Mutating a nanobody against a Chromatiaceae DUF4351 protein

The target is a DUF4351 domain-containing protein from Chromatiaceae, or possibly one domain of it: MIRLPAGLEADFRQELYAFEEQQHMPYVTTVEQAGIQKGLQQGEATILLRQLSTKFGAEAAEQYRTRIESAEPQQLEQWSERILSAETPETIFH

The starting binder is a nanobody: QVQLQESGGGLVQAGGSLRLSCAASGSISDYNFMGWYRQAPGKQREFVAISYGSKAGYAGSVKGRFTISRDNAKNTVYLQMNSLEPEDTAVYYCNVDTFDGAYWGQGTQVTVSA

Structure prediction before any mutation:
Amino acid sequence: MIRLPAGLEADFRQELYAFEEQQHMPYVTTVEQAGIQKGLQQGEATILLRQLSTKFGAEAAEQYRTRIESAEPQQLEQWSERILSAETPETIFH
Amino acid sequence: QVQLQESGGGLVQAGGSLRLSCAASGSISDYNFMGWYRQAPGKQREFVAISYGSKAGYAGSVKGRFTISRDNAKNTVYLQMNSLEPEDTAVYYCNVDTFDGAYWGQGTQVTVSA
Repeated sequence: MIRLPAGLEADFRQELYAFEEQQHMPYVTTVEQAGIQKGLQQGEATILLRQLSTKFGAEAAEQYRTRIESAEPQQLEQWSERILSAETPETIFH
Repeated sequence: QVQLQESGGGLVQAGGSLRLSCAASGSISDYNFMGWYRQAPGKQREFVAISYGSKAGYAGSVKGRFTISRDNAKNTVYLQMNSLEPEDTAVYYCNVDTFDGAYWGQGTQVTVSA
């Protein structure tokens, strides 16, 4: 039996960890978590690329596409904050 | 899909203030960029201000005079424009950037007279 509750809060997160340990299902949970993290990364990258195109044009978005699409979520968040005050695309990615 | 409705534009004398609003028809999260762009007659659209989460950025020409803010409970972003100059005359457009696309309002006219 595999089930995970929808929606997590601090209290529910604590109970989820206890349930997962008791069930000994790390490989299925790990695959599901990897898929969720990949989807979140793809969503953040898509939004950043669109904002880069909106602010600086399609050529800028294409120039940085591969870097953005392969970046870790922490890097995507940093770049998403840098774009707010950037006057050129180059100042985002250094 | 997100629909955007701008309001708050109008005619104002130089040195005056206006507050623009942009109400979104759907839920907006901290991961969506919301912002303002403007286009004066005969010129290209230019960046004005942008919000991401609790942070904001501004074009140099408006920094210190304009303030962007958001009210997530109302799905609304605001642009407070102070110390307006005739060069601020333009149509102001709201923009929201989401996973499935960028959405634009129809625009609201701001006219600043000398």

The site is mostly helical. At the start, binder Phe33 in CDR1 lies against target Ile47, Gln51, Ser80, Ile83 and Leu84, a largely hydrophobic patch. The binder's CDR2 reaches the target's acidic Glu77 and Glu81, its CDR3 covers target Gly43, Ile47, Arg50 and Gln51, and its framework aromatics rest on target Thr54 and Lys55. Residues are numbered sequentially along each chain, without an antibody scheme.

Every structure and binding outcome described here comes from computational prediction, and none is measured. Each round makes one mutation in the running best and compares the two designs.

Round 1. Q: What does glutamine in place of Tyr52, in the binder's CDR2, do? A: It ranks better and becomes the running best. Tyrosine hydrogen-bonds to target Glu77 and lies against that residue, Ser80, Glu81 and Leu84, whereas glutamine only grazes Ser80 and Leu84. Elsewhere, binder Asp97 gains a hydrogen bond to target Thr54. Removing the ring may let the rest of the interface settle, so a side chain with extensive contacts can still be worth replacing.

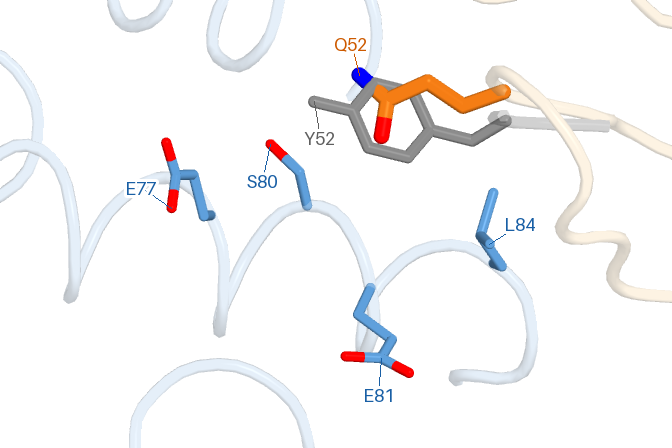
Glutamine (orange) in place of binder Tyr52 (gray), with target Glu77, Ser80, Glu81 and Leu84 in blue. In every panel, a dashed line is a polar contact in that particular model; only those that persist from model to model count as bonds in the text.

Round 2. Q: How does alanine in place of Tyr31, in CDR1, fare? A: It is predicted to be harmful, and tyrosine stays. The tyrosine only brushes target Glu44 and Ile47, and alanine only brushes Leu8. Binder Asp97 gains a salt bridge to target Arg50 but loses its hydrogen bonds to Thr54 and the Gln51 backbone, while binder Ile50 comes away from Gln51. The cost seems to arise at a distance from the mutation.

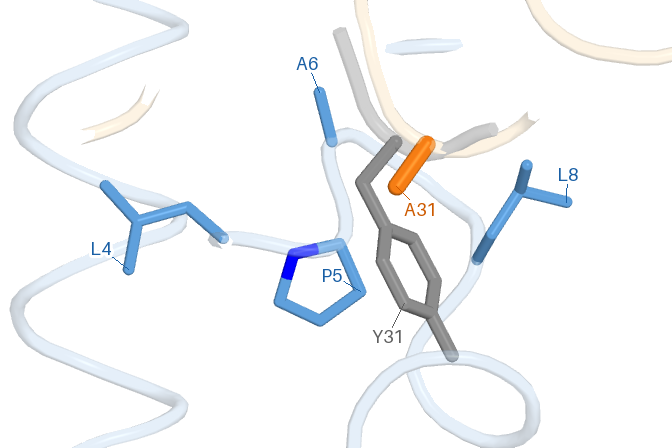
Alanine in place of binder Tyr31, with the old binder overlaid on the new pose, near target Leu4, Pro5, Ala6 and Leu8.

Round 3. Q: What about tyrosine in place of Asp97, in CDR3? A: The design ranks far worse and is dropped. Aspartate sits against target Arg50 and hydrogen-bonds to Gln51 and Thr54. With tyrosine, the binder cannot be placed reliably, so there are no new contacts to read. A short, acidic side chain plausibly fits this polar spot beside an arginine much better than a bulky ring does.

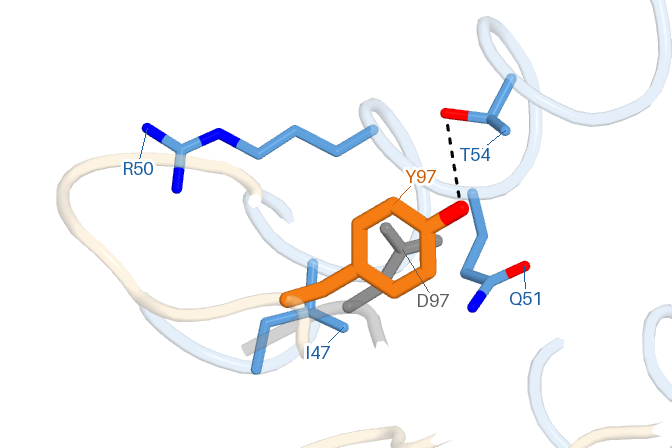
Tyrosine in place of binder Asp97, with target Ile47, Arg50, Gln51 and Thr54.

Round 4. Q: What follows from isoleucine in place of Tyr31? A: This binder is predicted to bind more weakly, so the running best stands. Tyrosine's light touch on target Glu44 and Ile47 gives way to no lasting contact. Binder Asn32 and Gln52 now rest on target Ile47 and Leu84, respectively, and binder Asn95 hydrogen-bonds to target Gln51. However, binder Ile50 and Asp97 lose the same contacts as with alanine, which suggests that those losses outweigh the gains.

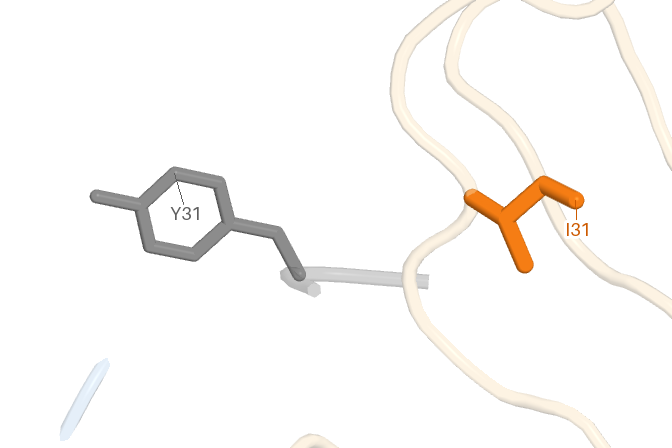
Isoleucine in place of binder Tyr31, with the old binder overlaid on the new pose and no target residue near enough to draw.

Round 5. Q: What is the effect of leucine in place of Tyr58, in CDR2? A: It is predicted to be helpful, and Leu58 joins Gln52 in the running best. Either side chain makes only glancing contact with target Leu84, so the contacts do not explain the gain.

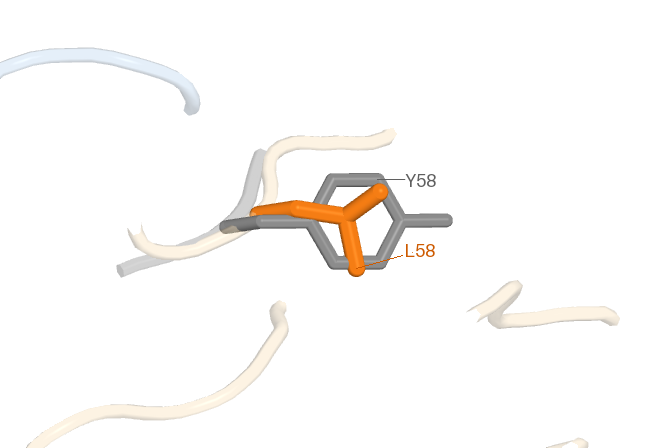
Leucine in place of binder Tyr58, with no target residue near enough to draw.

Round 6. Q: How does CDR3 take tyrosine in place of Gly101? A: The mutation is predicted to be very harmful and is discarded. Glycine just reaches target Arg50, and the tyrosine design yields no trustworthy arrangement of the complex. Glycine takes little room and allows backbone angles that other residues resist, and the loop may need either property.

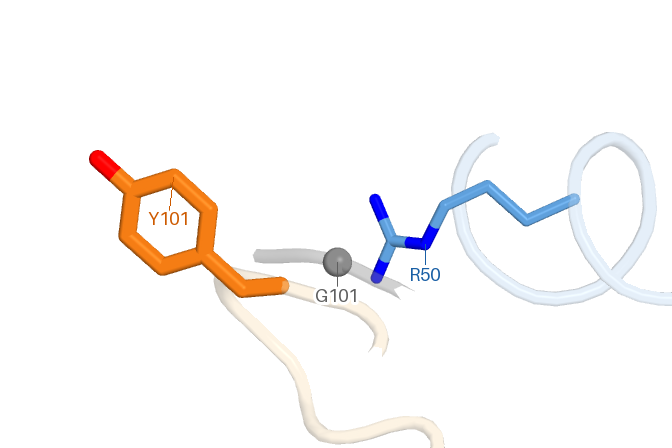
Tyrosine in place of binder Gly101, with target Arg50.

Round 7. Q: And leucine in place of Phe99, in the same loop? A: It ranks about the same, so phenylalanine stays. Both residues cover target Gly43, Thr46 and Ile47, and both hydrogen-bond to target Arg50 through the backbone. A hydrophobic side chain appears to be enough here, with or without an aromatic ring.

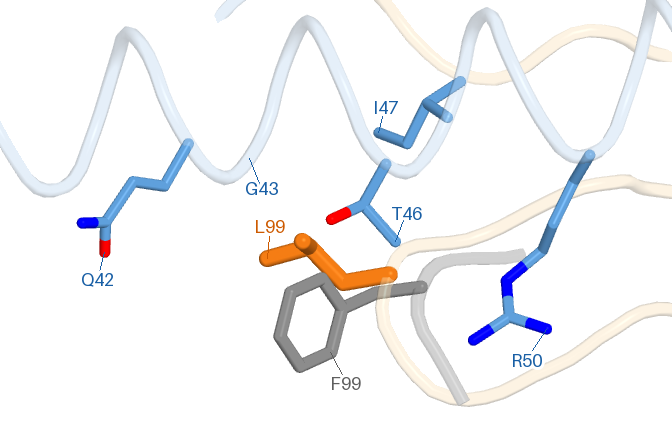
Leucine in place of binder Phe99, with target Gln42, Gly43, Thr46, Ile47 and Arg50.

Round 8. Q: What happens with arginine in place of Gln52, in CDR2? A: The design is predicted to bind more tightly, and the running best now carries Arg52 and Leu58. Where glutamine skims target Ser80 and Leu84, arginine lies against Ser80 and forms salt bridges with target Glu44 and Glu77. Binder Phe33 also picks up target Leu48. Arginine's long reach and positive tip probably suit these glutamates, which are distant in sequence but close in the modelled fold.

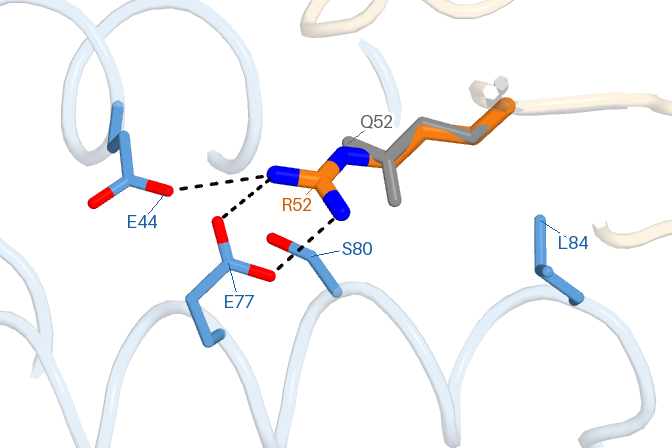
Arginine in place of binder Gln52, with the old binder overlaid on the new pose, near target Glu44, Glu77, Ser80 and Leu84.

Round 9. Q: Where does proline in place of Gly101, in CDR3, rank? A: It ranks far worse, and glycine is retained. Both residues only graze target Arg50, but other contacts rearrange. Binder Asn95 and Asp97 gain hydrogen bonds to target Gln51, and Asp97 gains a salt bridge to Arg50. Meanwhile, binder Tyr37 loses its hydrogen bond to Gln51, binder Ile50 loses its packing there, and binder Phe33 leaves target Leu48. Proline restricts the backbone, so this result, like tyrosine's, suggests a loop shape that depends on glycine.

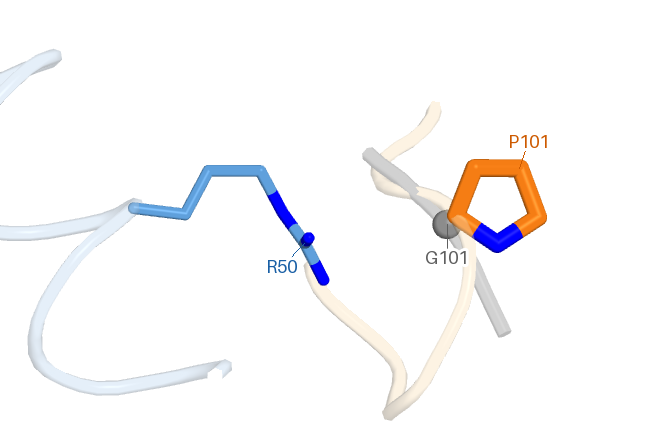
Proline in place of binder Gly101, with the old binder overlaid on the new pose, near target Arg50.

Round 10. Q: What does arginine in place of Gly53, in CDR2, do? A: It is predicted to be harmless but no improvement, and is not kept. Glycine has no stable contact with the target, while arginine forms a salt bridge with target Glu77. Binder Tyr31, however, comes off target Phe12 and Glu44. Perhaps these changes cancel, or Glu77, already paired with binder Arg52, has little more to offer.

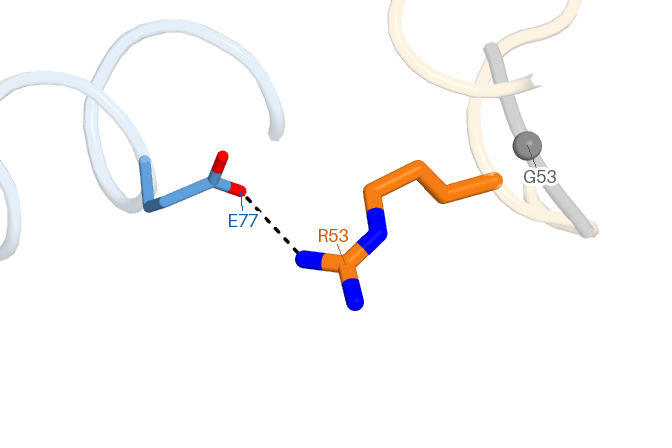
Arginine in place of binder Gly53, with target Glu77.

Round 11. Q: How does leucine in place of Asp100, in CDR3, compare? A: The ranking hardly moves, and aspartate remains. Aspartate rests against target Leu8, whereas leucine only brushes Arg50, and binder Tyr31 loses its packing against target Phe12. These contacts near the target's N-terminus seem to contribute little.

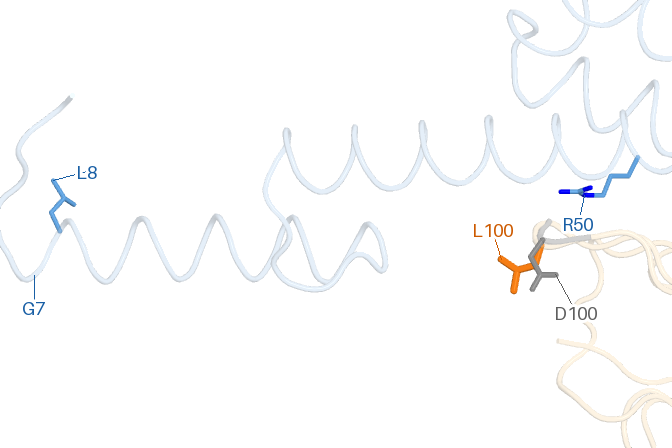
Leucine in place of binder Asp100, with target Gly7, Leu8 and Arg50.

Round 12. Q: What comes of serine in place of Arg52? A: The binder is predicted to bind much more weakly, so arginine stays. Serine contacts target Leu84, the salt bridges to Glu44 and Glu77 disappear, and the binder shifts. Binder Tyr31 leaves target Phe12 and Glu44, and binder Phe33 leaves target Leu48. New hydrogen bonds from binder Asn95 and Asp97 to target Gln51, and an Asp97 salt bridge to target Arg50, do not compensate. A short, neutral side chain presumably cannot hold the glutamates.

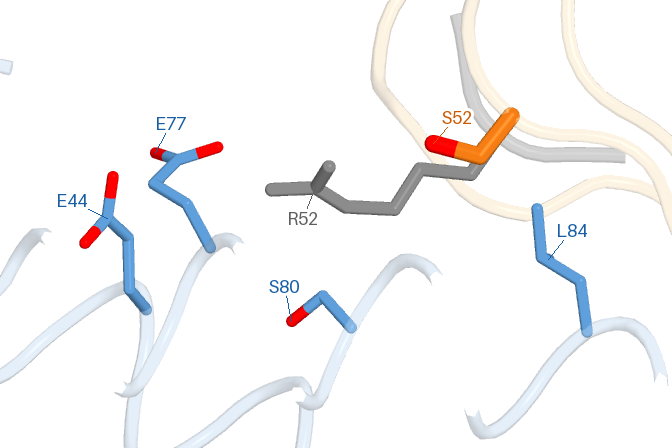
Serine in place of binder Arg52, with target Glu44, Glu77, Ser80 and Leu84.

Round 13. Q: What about glycine in place of Tyr31, in CDR1? A: It ranks about level with the running best, which is unchanged. By now the tyrosine lies against target Phe12, Leu16 and Glu44, while glycine scarcely reaches Ile47. The ring's packing therefore looks dispensable. The harm from alanine and isoleucine arises with binder Gln52, so Arg52 may make this position more tolerant, but no round separates that from an effect of glycine itself.

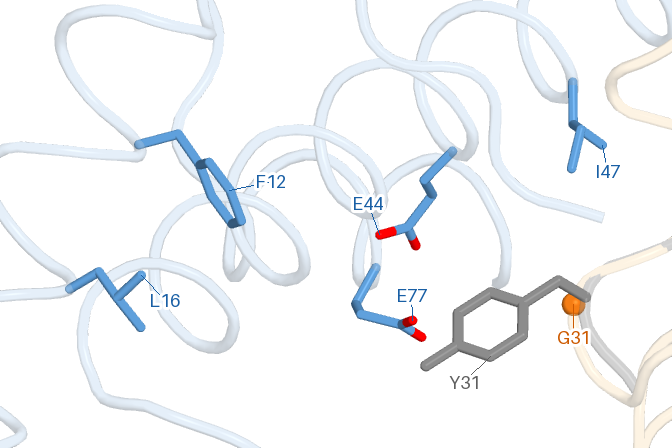
Glycine in place of binder Tyr31, with target Phe12, Leu16, Glu44, Ile47 and Glu77.

Round 14. Q: What is the result of leucine in place of Ile28, also in CDR1? A: The mutation is predicted to be harmless, with no gain, and is not carried forward. Isoleucine makes a backbone hydrogen bond to target Arg13, whereas leucine merely skims Gly7, and binder Tyr31 slips off target Phe12. Again, this part of the site appears forgiving.

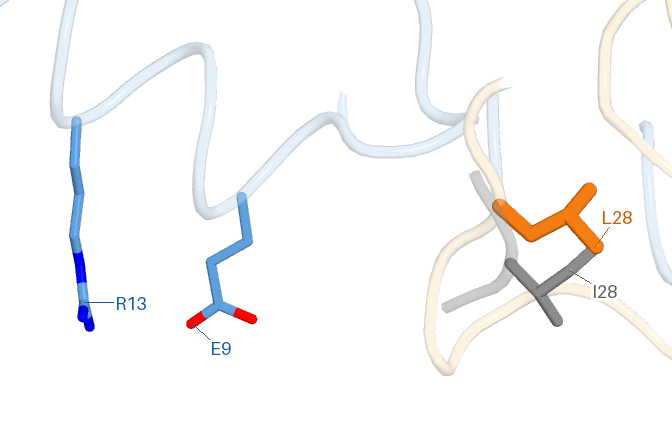
Leucine in place of binder Ile28, with target Glu9 and Arg13.

Round 15. Q: How does histidine in place of Arg52 fare? A: It ranks far worse and is set aside. Histidine sits against target Leu84 without the salt bridges to Glu44 and Glu77, and binder Tyr31 loses target Phe12. Being shorter than arginine and mostly uncharged at neutral pH, histidine is probably a poor partner for the glutamates.

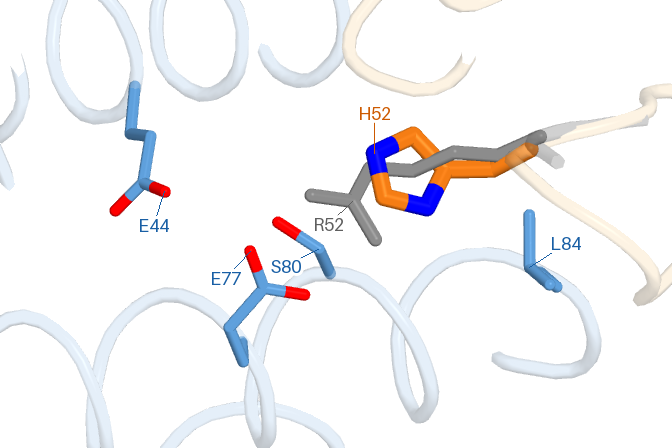
Histidine in place of binder Arg52, with target Glu44, Glu77, Ser80 and Leu84.

Round 16. Q: What does phenylalanine in place of Arg52 bring? A: It is predicted to be very harmful, and the running best holds. The ring covers target Ser80, Glu81 and Leu84 but cannot form salt bridges. Binder Asp97 gains a salt bridge to target Arg50 and a hydrogen bond to Gln51, while losing its bond to Thr54. Binder Phe99 loses its backbone bond to Arg50, and binder Tyr31 leaves target Phe12. Aromatic packing apparently cannot stand in for charge here.

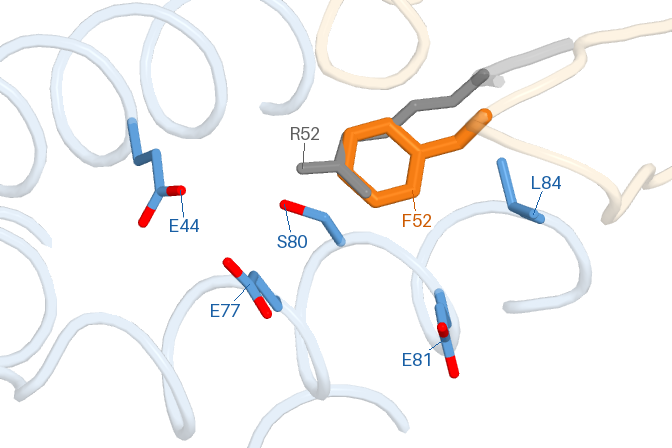
Phenylalanine in place of binder Arg52, with target Glu44, Glu77, Ser80, Glu81 and Leu84.

Round 17. Q: What happens with leucine in place of Arg52? A: The design is predicted to bind much more weakly, and arginine is kept. Leucine nestles against target Ser80 and Leu84, giving up the salt bridges. Binder Tyr31 loses target Phe12 and Glu44, and binder Phe33 loses target Leu48. Small, aromatic and aliphatic replacements all rank far worse, which points to the missing charge pairing as the likely common cause.

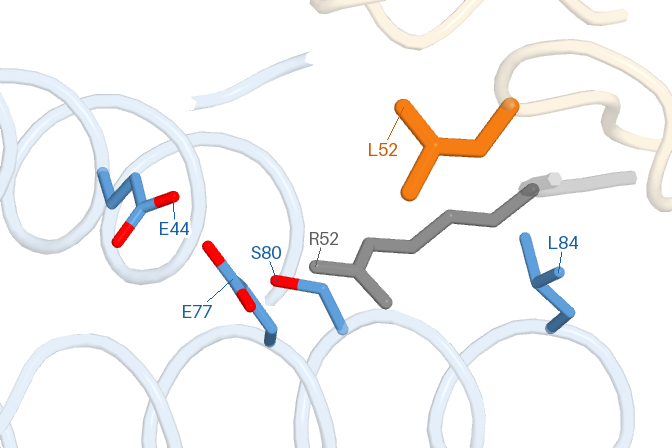
Leucine in place of binder Arg52, with target Glu44, Glu77, Ser80 and Leu84.

The overall best has arginine in place of Tyr52 and leucine in place of Tyr58. It ranks far better than the start, and its interface is predicted with confidence.

Its sequence is: QVQLQESGGGLVQAGGSLRLSCAASGSISDYNFMGWYRQAPGKQREFVAISRGSKAGLAGSVKGRFTISRDNAKNTVYLQMNSLEPEDTAVYYCNVDTFDGAYWGQGTQVTVSA

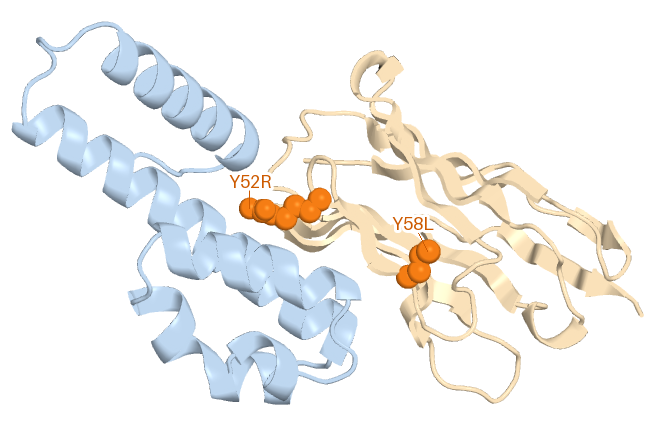
The whole final complex, with the target in pale blue, the binder in pale orange and the side chains that differ from the start as orange spheres.

What, then, does this target want from a binder? The predictions favor a long, positive side chain at binder position 52, where arginine reaches target Glu44 and Glu77. They also favor the short, polar Asp97 beside target Arg50, Gln51 and Thr54, glycine at binder position 101, and, for unclear reasons, leucine over tyrosine at 58. At binder position 99, hydrophobic phenylalanine and leucine serve about equally against target Gly43, Thr46 and Ile47.

Other parts of the modelled interface go untested by mutation. Binder Phe33 and Ile50 cover the patch around target Gln51 and Leu84, binder Tyr37, Phe47 and Trp104 lie along target Thr54 and Lys55, and the binder's own Lys55 pairs with target Glu81.

The predictions argue against uncharged replacements for binder Arg52, a bulky ring at 97, and tyrosine or proline at 101. They call for caution at binder position 31, where results are mixed, and show no gain from the mutations tried at 28, 53 and 100.